Target, 2-oxoacid:acceptor oxidoreductase subunit alpha from Bacteroidota (possibly one domain): MYGDKDDAELLIVGFGSTFGHLYSAMEELRAKGRKAAIAQFKYINPLPANTSEVLKRYPKVVVAEQNMGQLATYLRSKVDGFVPEQFNQVKGQPFVVSELVEAFGRMFTD

Starting antibody Fv: VH: QVQLQQSDAELVKPGASVKISCKASGYTFTNAQIHWVKQKPEQGLEWIGYIDLKSGNTKYNEKFKGKATLTADKSSSTAYMQLNSLTSEDSAVYFCKMRPRSYWGQGTTLTVSS VL: DIVMTQSQKFMSTSLGNRVSVTCKASQNVYSFFAWFQQKPGQSPKTLIYSTDRRHSGVPDRFTGSGSGTDFTLTINNVQSEDLAEYFCQQNYDFPATFGGGTKLEIK

Predicted structure:
């Protein structure tokens, strides 16, 4: 867990190698006065014991992945009542930080 | 329902200081910020800064550093803006605005007159 | 500072018409953009946030559009209660800045 862990308006959820770009987007949003946090999974089977608590702590959660939503689907199957926002990129390319900032920025209620 | 209640209008002399209050109620989120906005007739709106009600952390528009001081009383959910060394240029309506969810106070009119 | 420009200070229309208020940012503000309505003697009220999302209780005849630097507020089926001043704002970078306003009048 990184960023505004206690009072984030938006939690960004990722898995594996996406961390660098997601972290850069979170830090840009924080530099512009937004409260954001990131939870990056290293392992998802089994999920950490506190996963449900963490995912339900924040007003809005986005699951960001480079596929059609496999992680979001898995988490919804394991965490009751969890319906996140999704950012899915199926382009065979790394995330672009400016595109993440644009997408995640729309999730704040300014 | 979230409500922001500001203190009453003020009439003050040049050189004085004034402290305007903004009491927030009816909200449930823990990360509330109170933003302050100045509006002069025919000159539009200017953002002054914000204060985080929980932490007390502030951010200021450079234009208002030294003019405005933002404080908060966490126990009463009340934000304050003190304006120092008042001149006629400080005569305006001052609004507080909550973030997130963009709720506005009713405004406080400040008149600086000799 | 990011300059927000509303090129029209006044607009006039008739009840039931469609009007569009425009706002241009001096640089990319992504979607960190809002529209406010202010009636005489009242505080501003938030109409649109995040470029195109209506605030709670705002009628669906108000729509926001645009991206990056060019933004539009569209009011369909103008009602008498829509007589107000409309301000744009960017909240991407500090300091947050507002457009100069557009006063909508009914003929």
């Amino acid at each position: 867990m990184y960023g505004d862990k206690d009072d984030a308006e938006l939690l960004i959820v990722g898995f594996g190698s996406t961390f660098g770009h997601l972290y850069s987007a979170m830090e840009e949003l924080r530099a512009k006065g937004r409260k954001a946090a990131i939870a990056q999974f290293k392992y998802i089977n089994p999920l950490p014991a506190n996963t449900s608590e963490v995912l339900k702590r924040y007003p809005k959660v986005v699951v960001a992945e480079q596929n059609m939503g496999q992680l979001a689907t898995y988490l919804r199957s394991k965490v009751d009542g969890f319906v996140p926002e999704q950012f899915n990129q199926v382009k065979g390319q790394p995330f672009v930080v400016s595109e993440l900032v644009e997408a995640f920025g729309r999730m704040f209620t300014d | 329902q979230v409500q922001l209640q500001q203190s009453d209008a003020e009439l003050v002399k040049p050189g004085a200081s004034v402290k305007i209050s903004c009491k927030a109620s009816g909200y449930t989120f823990t990360n509330a910020q109170i933003h302050w906005v100045k509006q002069k007739p025919e000159q539009g709106l200017e953002w002054i800064g914000y204060i985080d009600l929980k932490s007390g952390n502030t951010k200021y528009n450079e234009k208002f550093k030294g003019k405005a001081t933002l404080t908060a009383d966490k126990s009463s959910s009340t934000a304050y803006m003190q304006l120092n060394s008042l001149t006629s240029e400080d005569s305006a309506v001052y609004f507080c605005k909550m973030r997130p969810r963009s709720y506005w106070g009713q405004g406080t009119t400040l008149t600086v007159s000799s | 500072d990011i300059v927000m420009t509303q090129s029209q200070k006044f607009m006039s229309t008739s009840l039931g018409n469609r009007v569009s208020v425009t706002c241009k940012a001096s640089q990319n503000v992504y979607s960190f953009f809002a529209w406010f309505q202010q009636k005489p003697g009242q505080s501003p009220k938030t109409l649109i946030y995040s470029t195109d999302r209506r605030h709670s209780g705002v009628p669906d005849r108000f729509t926001g559009s645009g991206s990056g630097t060019d933004f539009t507020l569209t009011i369909n089926n103008v009602q008498s209660e829509d007589l107000a001043e409309y301000f744009c704002q960017q909240n991407y970078d500090f300091p947050a800045t507002f457009g100069g306003g557009t006063k909508l009048e009914i003929k």

The site spans two helices, bearing Leu29 to Lys32 and Ser98 to Arg106, together with Gly33 to Lys35, the acidic loop from Asp6 to Glu9, and the tail ending in Thr109 and Asp110. Target residues carry no prefix; H: and L: mark the antibody's heavy and light chains, each numbered sequentially. Every structure, gain, loss and neutral result here is computed rather than measured. Each mutant is built on the baseline, the best design so far.

## Mutant 1

The changes are H:arginine 99 to phenylalanine, L:serine 31 to histidine and L:phenylalanine 32 to tryptophan. H:Arg99 forms salt bridges with Glu9 and Asp110, L:Ser31 hydrogen-bonds to Glu102, and L:Phe32 rests against Leu29, Arg34, Val101 and Gly105.

Predicted binding suffers badly. No reliable pose emerges, so lost charge pairing and crowding are only possible causes.

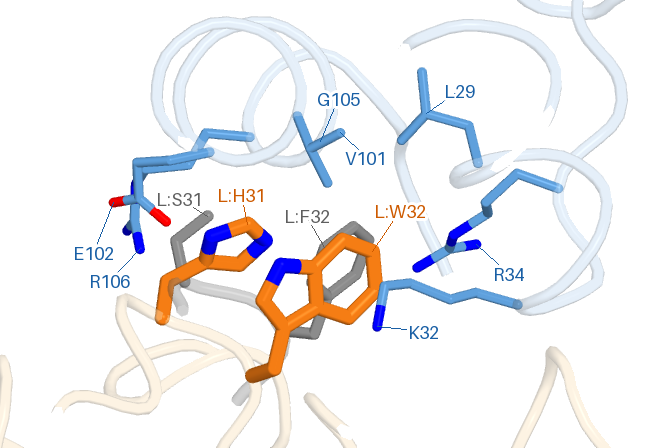
L:Phe32 to tryptophan and L:Ser31 to histidine near Val101, Glu102 and Gly105, with old side chains gray, new ones orange and target residues blue. Each close-up shows one of several predicted models, with close polar atoms joined by dashes; the text goes by what most predictions agree on, which may be fewer bonds.

## Mutant 2

H:threonine 30 goes to alanine, H:arginine 99 to leucine and H:proline 100 to arginine. Beside the salt-bridging H:Arg99, the proline grazes Glu9 and Thr109; the threonine skims Asp6 and Asp7.

The computed outcome for target engagement is a loss. H:Arg100 pairs with Glu9, but neither H:Ala30 nor H:Leu99 holds a contact. Moving the charge along by one residue apparently does not replace it.

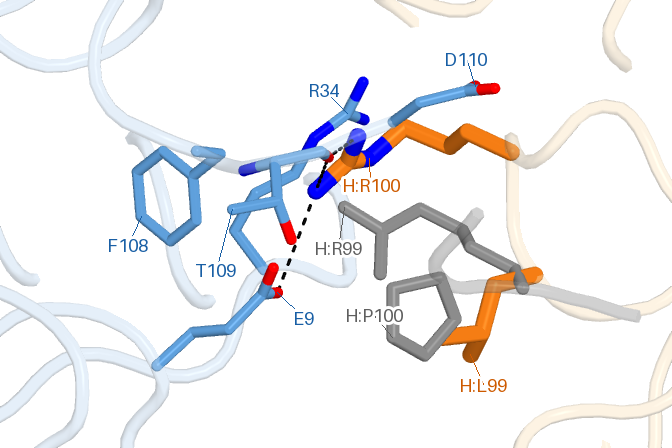
H:Pro100 to arginine and H:Arg99 to leucine near Glu9 and Asp110, with the old binder overlaid on the new pose.

## Mutant 3

The changes are L:tyrosine 30 to tryptophan, L:tyrosine 49 to leucine and L:aspartate 93 to asparagine. The tyrosines lie against Ser98 and Glu102, and against Thr109, respectively; the aspartate pairs with Lys32.

These render the binder stickier in the model, and all three enter the baseline. L:Trp30 covers the same helix residues, L:Leu49 meets Asp110, and L:Asn93 hydrogen-bonds to Lys32. The broader ring may bury more surface, though no change is tested alone.

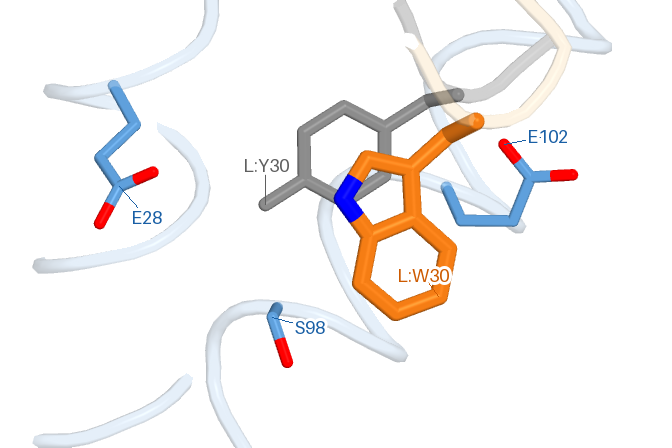
L:Tyr30 to tryptophan beside Ser98 and Glu102.

## Mutant 4

H:arginine 99 and H:proline 100 both go to glutamine, and L:asparagine 93 to aspartate. They currently contact Gly33, Arg34 and Asp110; Thr109; and Lys32, respectively.

If these changes are made, the binder is expected to bind far worse. The model cannot place it confidently. Removing a positive charge beside the acidic tail is one plausible cause.

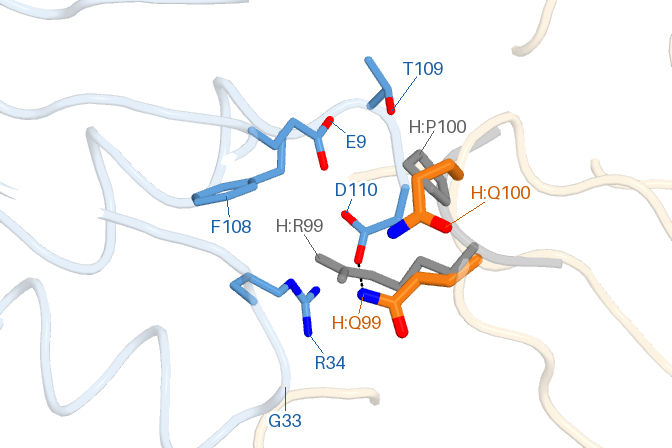
H:Arg99 and H:Pro100 to glutamine near Arg34, Thr109 and Asp110.

## Mutant 5

The changes are L:serine 31 to histidine, L:aspartate 52 to leucine and L:tyrosine 92 to glutamine. The serine hydrogen-bonds to Glu102, the aspartate pairs with Arg106, and the tyrosine lies along Lys32.

Compared with the baseline, this mutant shows a large loss of predicted affinity. L:Gln92 keeps hold of Lys32, and L:His31 bonds to the backbone of Gly105 and Arg106 instead of Glu102. L:Leu52 offers Arg106 no counter-charge, and the heavy chain loses backbone bonds to the tail; both may contribute.

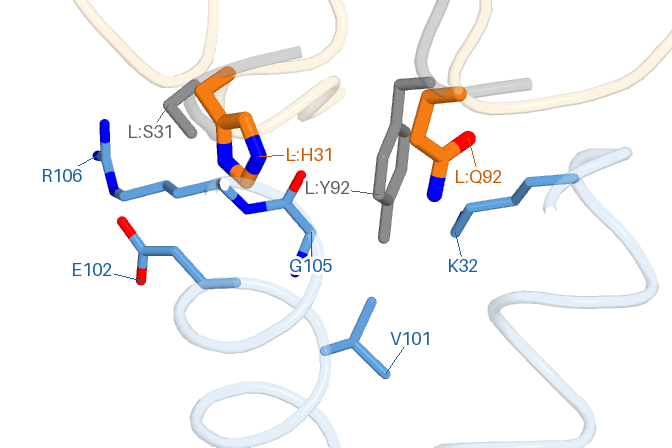
L:Ser31 to histidine and L:Tyr92 to glutamine, with Lys32, Glu102 and Arg106.

## Mutant 6

H:aspartate 52 goes to glycine, H:serine 102 to valine and L:phenylalanine 32 to tyrosine. The aspartate pairs with Lys35, the serine bonds backbone to backbone with Asp110, and the phenylalanine sits against Arg34, Val101 and Gly105.

This variant is predicted to be a much weaker binder, with no dependable pose. A salt bridge is removed, and the added hydroxyl may suit the largely nonpolar patch poorly.

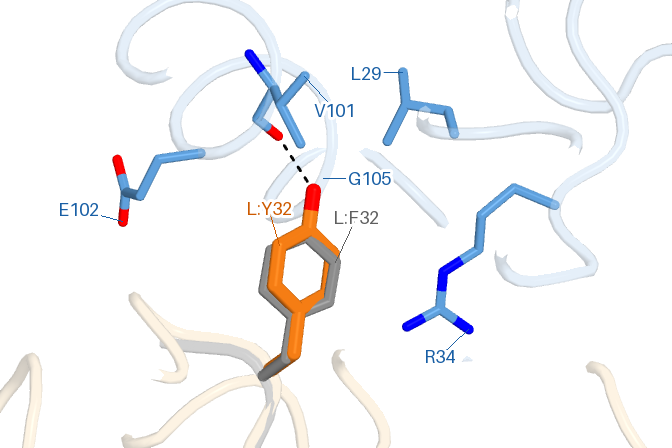
L:Phe32 to tyrosine among Leu29, Arg34, Val101 and Gly105.

## Mutant 7

The changes are L:serine 50 to tyrosine and L:asparagine 93 to serine. The old residues hydrogen-bond to Arg106, through the binder's backbone, and to Lys32.

Modelled binding suffers greatly. L:Tyr50 adds contacts with Gly105, Phe108 and Asp110, so its contacts alone do not explain the loss. L:Ser93 lets go of Lys32, perhaps because it is too short.

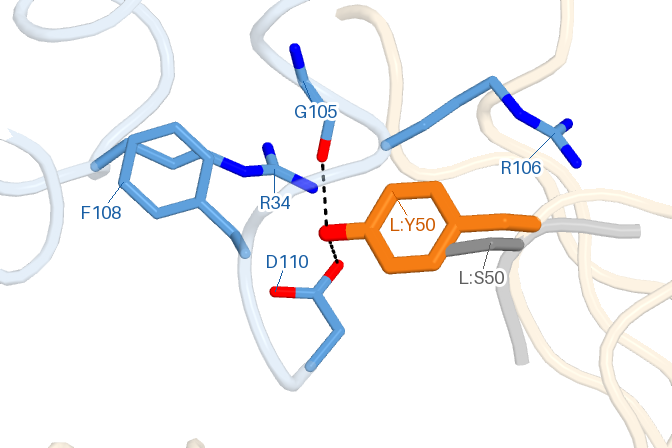
L:Ser50 to tyrosine near Gly105, Arg106, Phe108 and Asp110.

## Mutant 8

H:proline 100 goes to glutamate, L:tryptophan 30 to tyrosine and L:phenylalanine 94 to leucine. They rest on Thr109; Ser98 and Glu102; and Lys32 and Gly33, respectively.

The predicted outcome for engagement is a large loss. L:Tyr30 keeps its partners, L:Leu94 loses Gly33, and H:Glu100 only brushes Thr109. Neighboring backbone bonds to the tail disappear, possibly because proline shapes this loop or glutamate repels nearby acids.

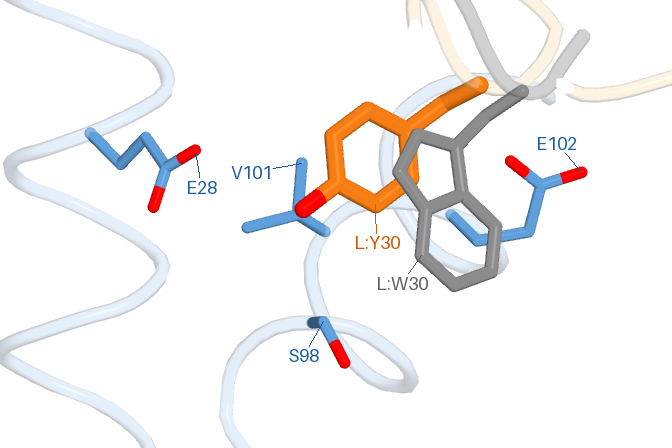
L:Trp30 to tyrosine beside Ser98 and Glu102.

## Mutant 9

The changes are H:asparagine 31 to glutamine and L:serine 50 to threonine. The asparagine bonds to the backbone of Asp7, and the serine's backbone to Arg106.

These leave the modelled binder about as sticky as before, and the baseline stands. H:Gln31 releases Asp7, while L:Thr50 keeps its bond and leans on Arg106. Either both effects are small or they cancel.

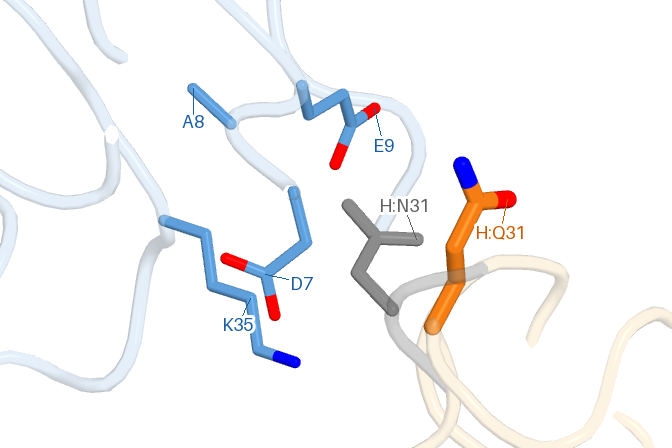
H:Asn31 to glutamine near Asp7 and Glu9.

## Mutant 10

H:arginine 99, paired with Asp110, goes to tyrosine, and H:proline 100, against Thr109, to threonine.

With these changes, the binder is expected to bind worse. H:Tyr99 touches Asp110 without a salt bridge, H:Thr100 makes no lasting contact, and backbone bonds to the tail are lost. Every replacement of H:Arg99 accompanies a loss, suggesting that its charge matters.

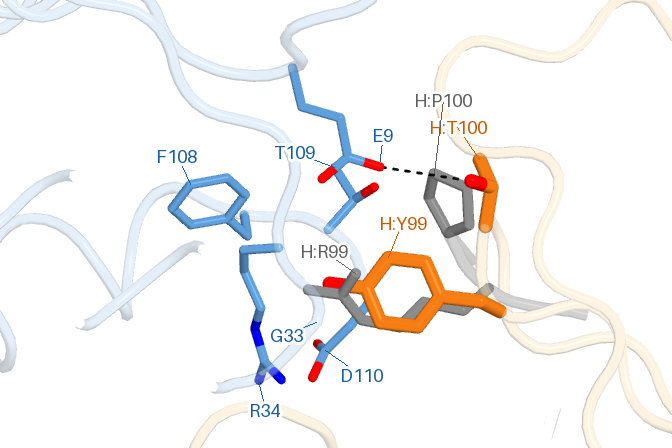
H:Arg99 to tyrosine and H:Pro100 to threonine near Thr109 and Asp110.

## Mutant 11

L:aspartate 52 and L:asparagine 93, partners of Arg106 and Lys32 respectively, both go to serine.

Against the baseline, computed affinity falls sharply. Neither serine holds the target, and L:Ser50 and L:Arg53 also lose their hydrogen bonds to Arg106. The salt bridge may steady this whole loop.

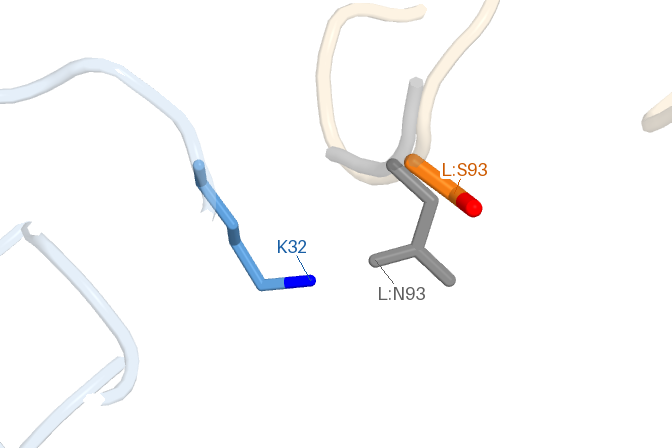
L:Asn93 to serine beside Lys32.

## Mutant 12

The changes are H:serine 102 to threonine, L:arginine 53 to glutamine and L:phenylalanine 94 to glutamate. The serine bonds to Asp110, the arginine both bonds to and leans on Arg106, and the ring covers Lys32 and Gly33.

This variant is a much weaker binder by prediction. H:Thr102 and L:Gln53 keep their hydrogen bonds, but L:Gln53 no longer leans on Arg106 and L:Glu94 merely grazes Ala31. Lost packing is the likely cost.

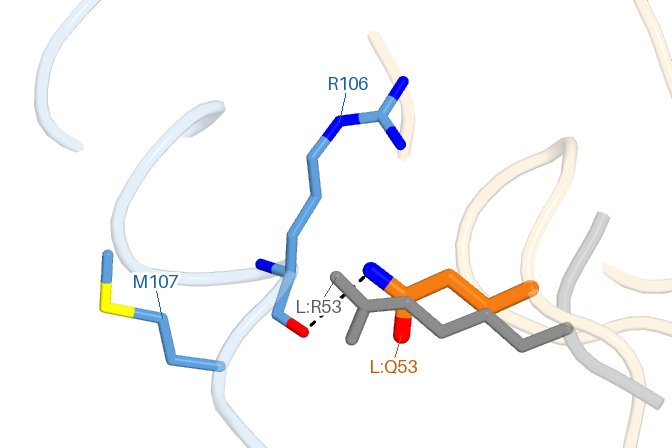
L:Arg53 to glutamine near Arg106 and Met107.

## Mutant 13

H:lysine 54, against Asp7, goes to histidine, and H:serine 102, backbone-bonded to Asp110, to leucine.

Predicted binding suffers. Both new residues touch the same partners, but H:Leu102 lacks the backbone bond. Histidine, usually uncharged, may also suit the acidic loop less well.

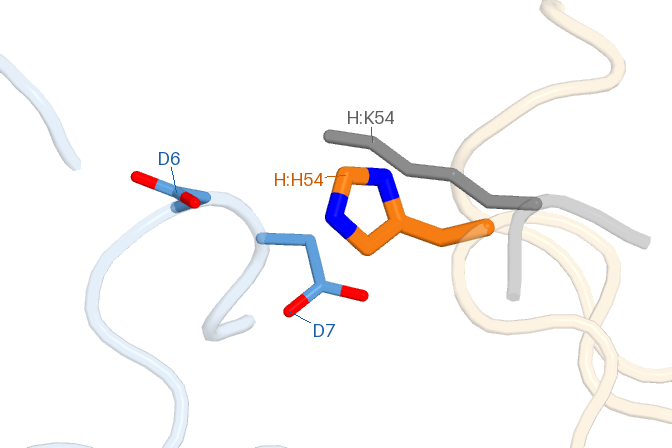
H:Lys54 to histidine beside Asp6 and Asp7.

## Mutant 14

The changes are H:arginine 101 to isoleucine, L:phenylalanine 32 to leucine and L:phenylalanine 94 to glutamate. The arginine's backbone bonds to Thr109 and Asp110; the rings cover Arg34, Val101 and Gly105, and Lys32 and Gly33, respectively.

The computed outcome is a large loss of engagement, and the pose is unresolved. Removing both rings plausibly strips away too much packing.

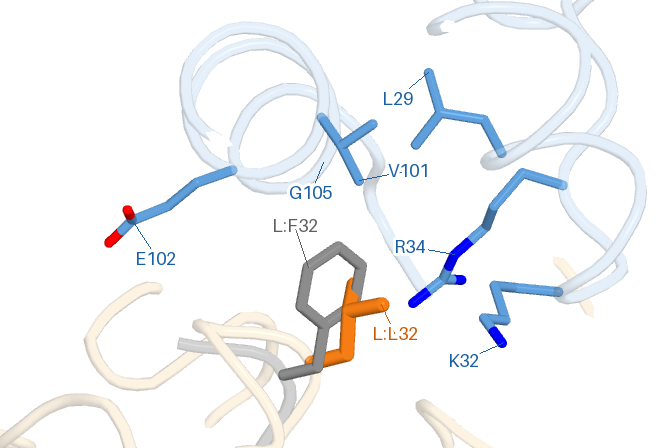
L:Phe32 to leucine among Arg34, Val101 and Gly105.

## Mutant 15

L:asparagine 91 goes to arginine and L:tyrosine 92 to aspartate. Their backbones bond to Arg34 and Lys32, respectively.

The pair makes the binder no more or less sticky in the model and is not retained. Both backbone bonds survive, and new salt bridges join L:Arg91 to Asp110 and L:Asp92 to Lys32. Repulsion from Arg34 and the lost bond between L:Asn93 and Lys32 may offset them.

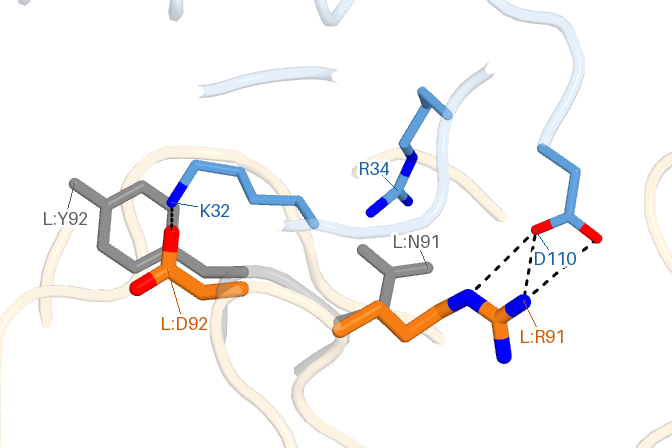
L:Asn91 to arginine and L:Tyr92 to aspartate, with Lys32, Arg34 and Asp110.

## Mutant 16

The changes are L:leucine 49 to tyrosine and L:arginine 53 to lysine. The leucine touches Asp110; the arginine lies against Arg106 despite their like charges and bonds to its backbone.

With both made, the binder is expected to bind better, and this becomes the baseline. L:Tyr49 spans Thr109 and Asp110, while L:Lys53 stays against Arg106 without the hydrogen bond. H:Lys97 takes over the Asp110 salt bridge from H:Arg99. Fuller coverage of the tail may explain the gain, though neither change is isolated.

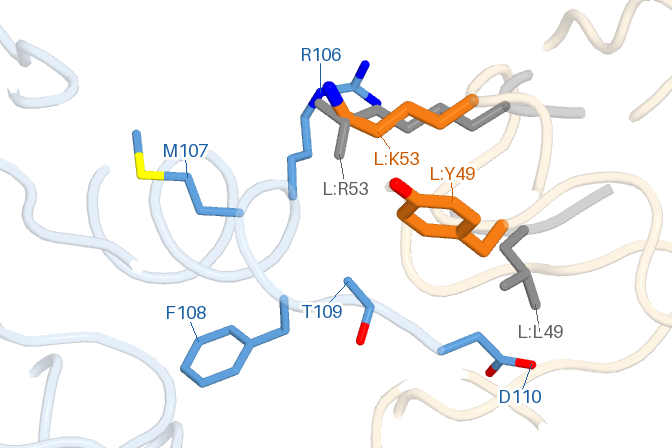
L:Arg53 to lysine and L:Leu49 to tyrosine near Arg106, Thr109 and Asp110.

## What the target favors

The best design overall is mutant 16: VH: QVQLQQSDAELVKPGASVKISCKASGYTFTNAQIHWVKQKPEQGLEWIGYIDLKSGNTKYNEKFKGKATLTADKSSSTAYMQLNSLTSEDSAVYFCKMRPRSYWGQGTTLTVSS VL: DIVMTQSQKFMSTSLGNRVSVTCKASQNVWSFFAWFQQKPGQSPKTLIYSTDKRHSGVPDRFTGSGSGTDFTLTINNVQSEDLAEYFCQQNYNFPATFGGGTKLEIK

It differs from the start only at L:Trp30, L:Lys53 and L:Asn93. Its predicted binding is far better, with moderate confidence in the modelled interface.

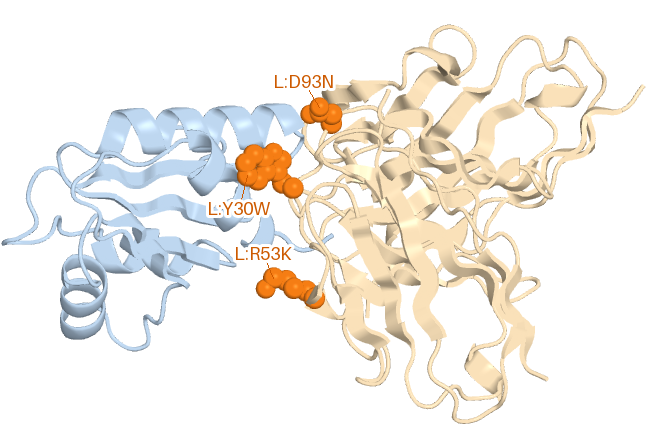
The final complex, target pale blue and binder pale orange, with side chains that differ from the start as orange spheres.

Because changes come in groups, individual preferences are inferences. The predictions favor positive H:Lys97 and H:Arg99 facing Asp110 and Glu9, with H:Pro100 and a small H:Ser102 in the loop whose backbone grips the tail. Basic Arg106 and Lys35 are met by aspartates at L:52 and H:52, and Lys32 by L:Asn93. Aromatic rings supply the packing: L:Trp30 over Ser98 and Glu102, L:Phe32 against Val101 and Gly105, L:Tyr49 on the tail, and L:Phe94 over Lys32 and Gly33.

The predictions disfavor neutralizing H:Arg99 or L:Asp52, replacing either phenylalanine, shortening L:Asn93 to serine, and placing rings at L:31 or L:50, where small polar side chains fit. Extra contacts or salt bridges alone do not ensure better predicted binding.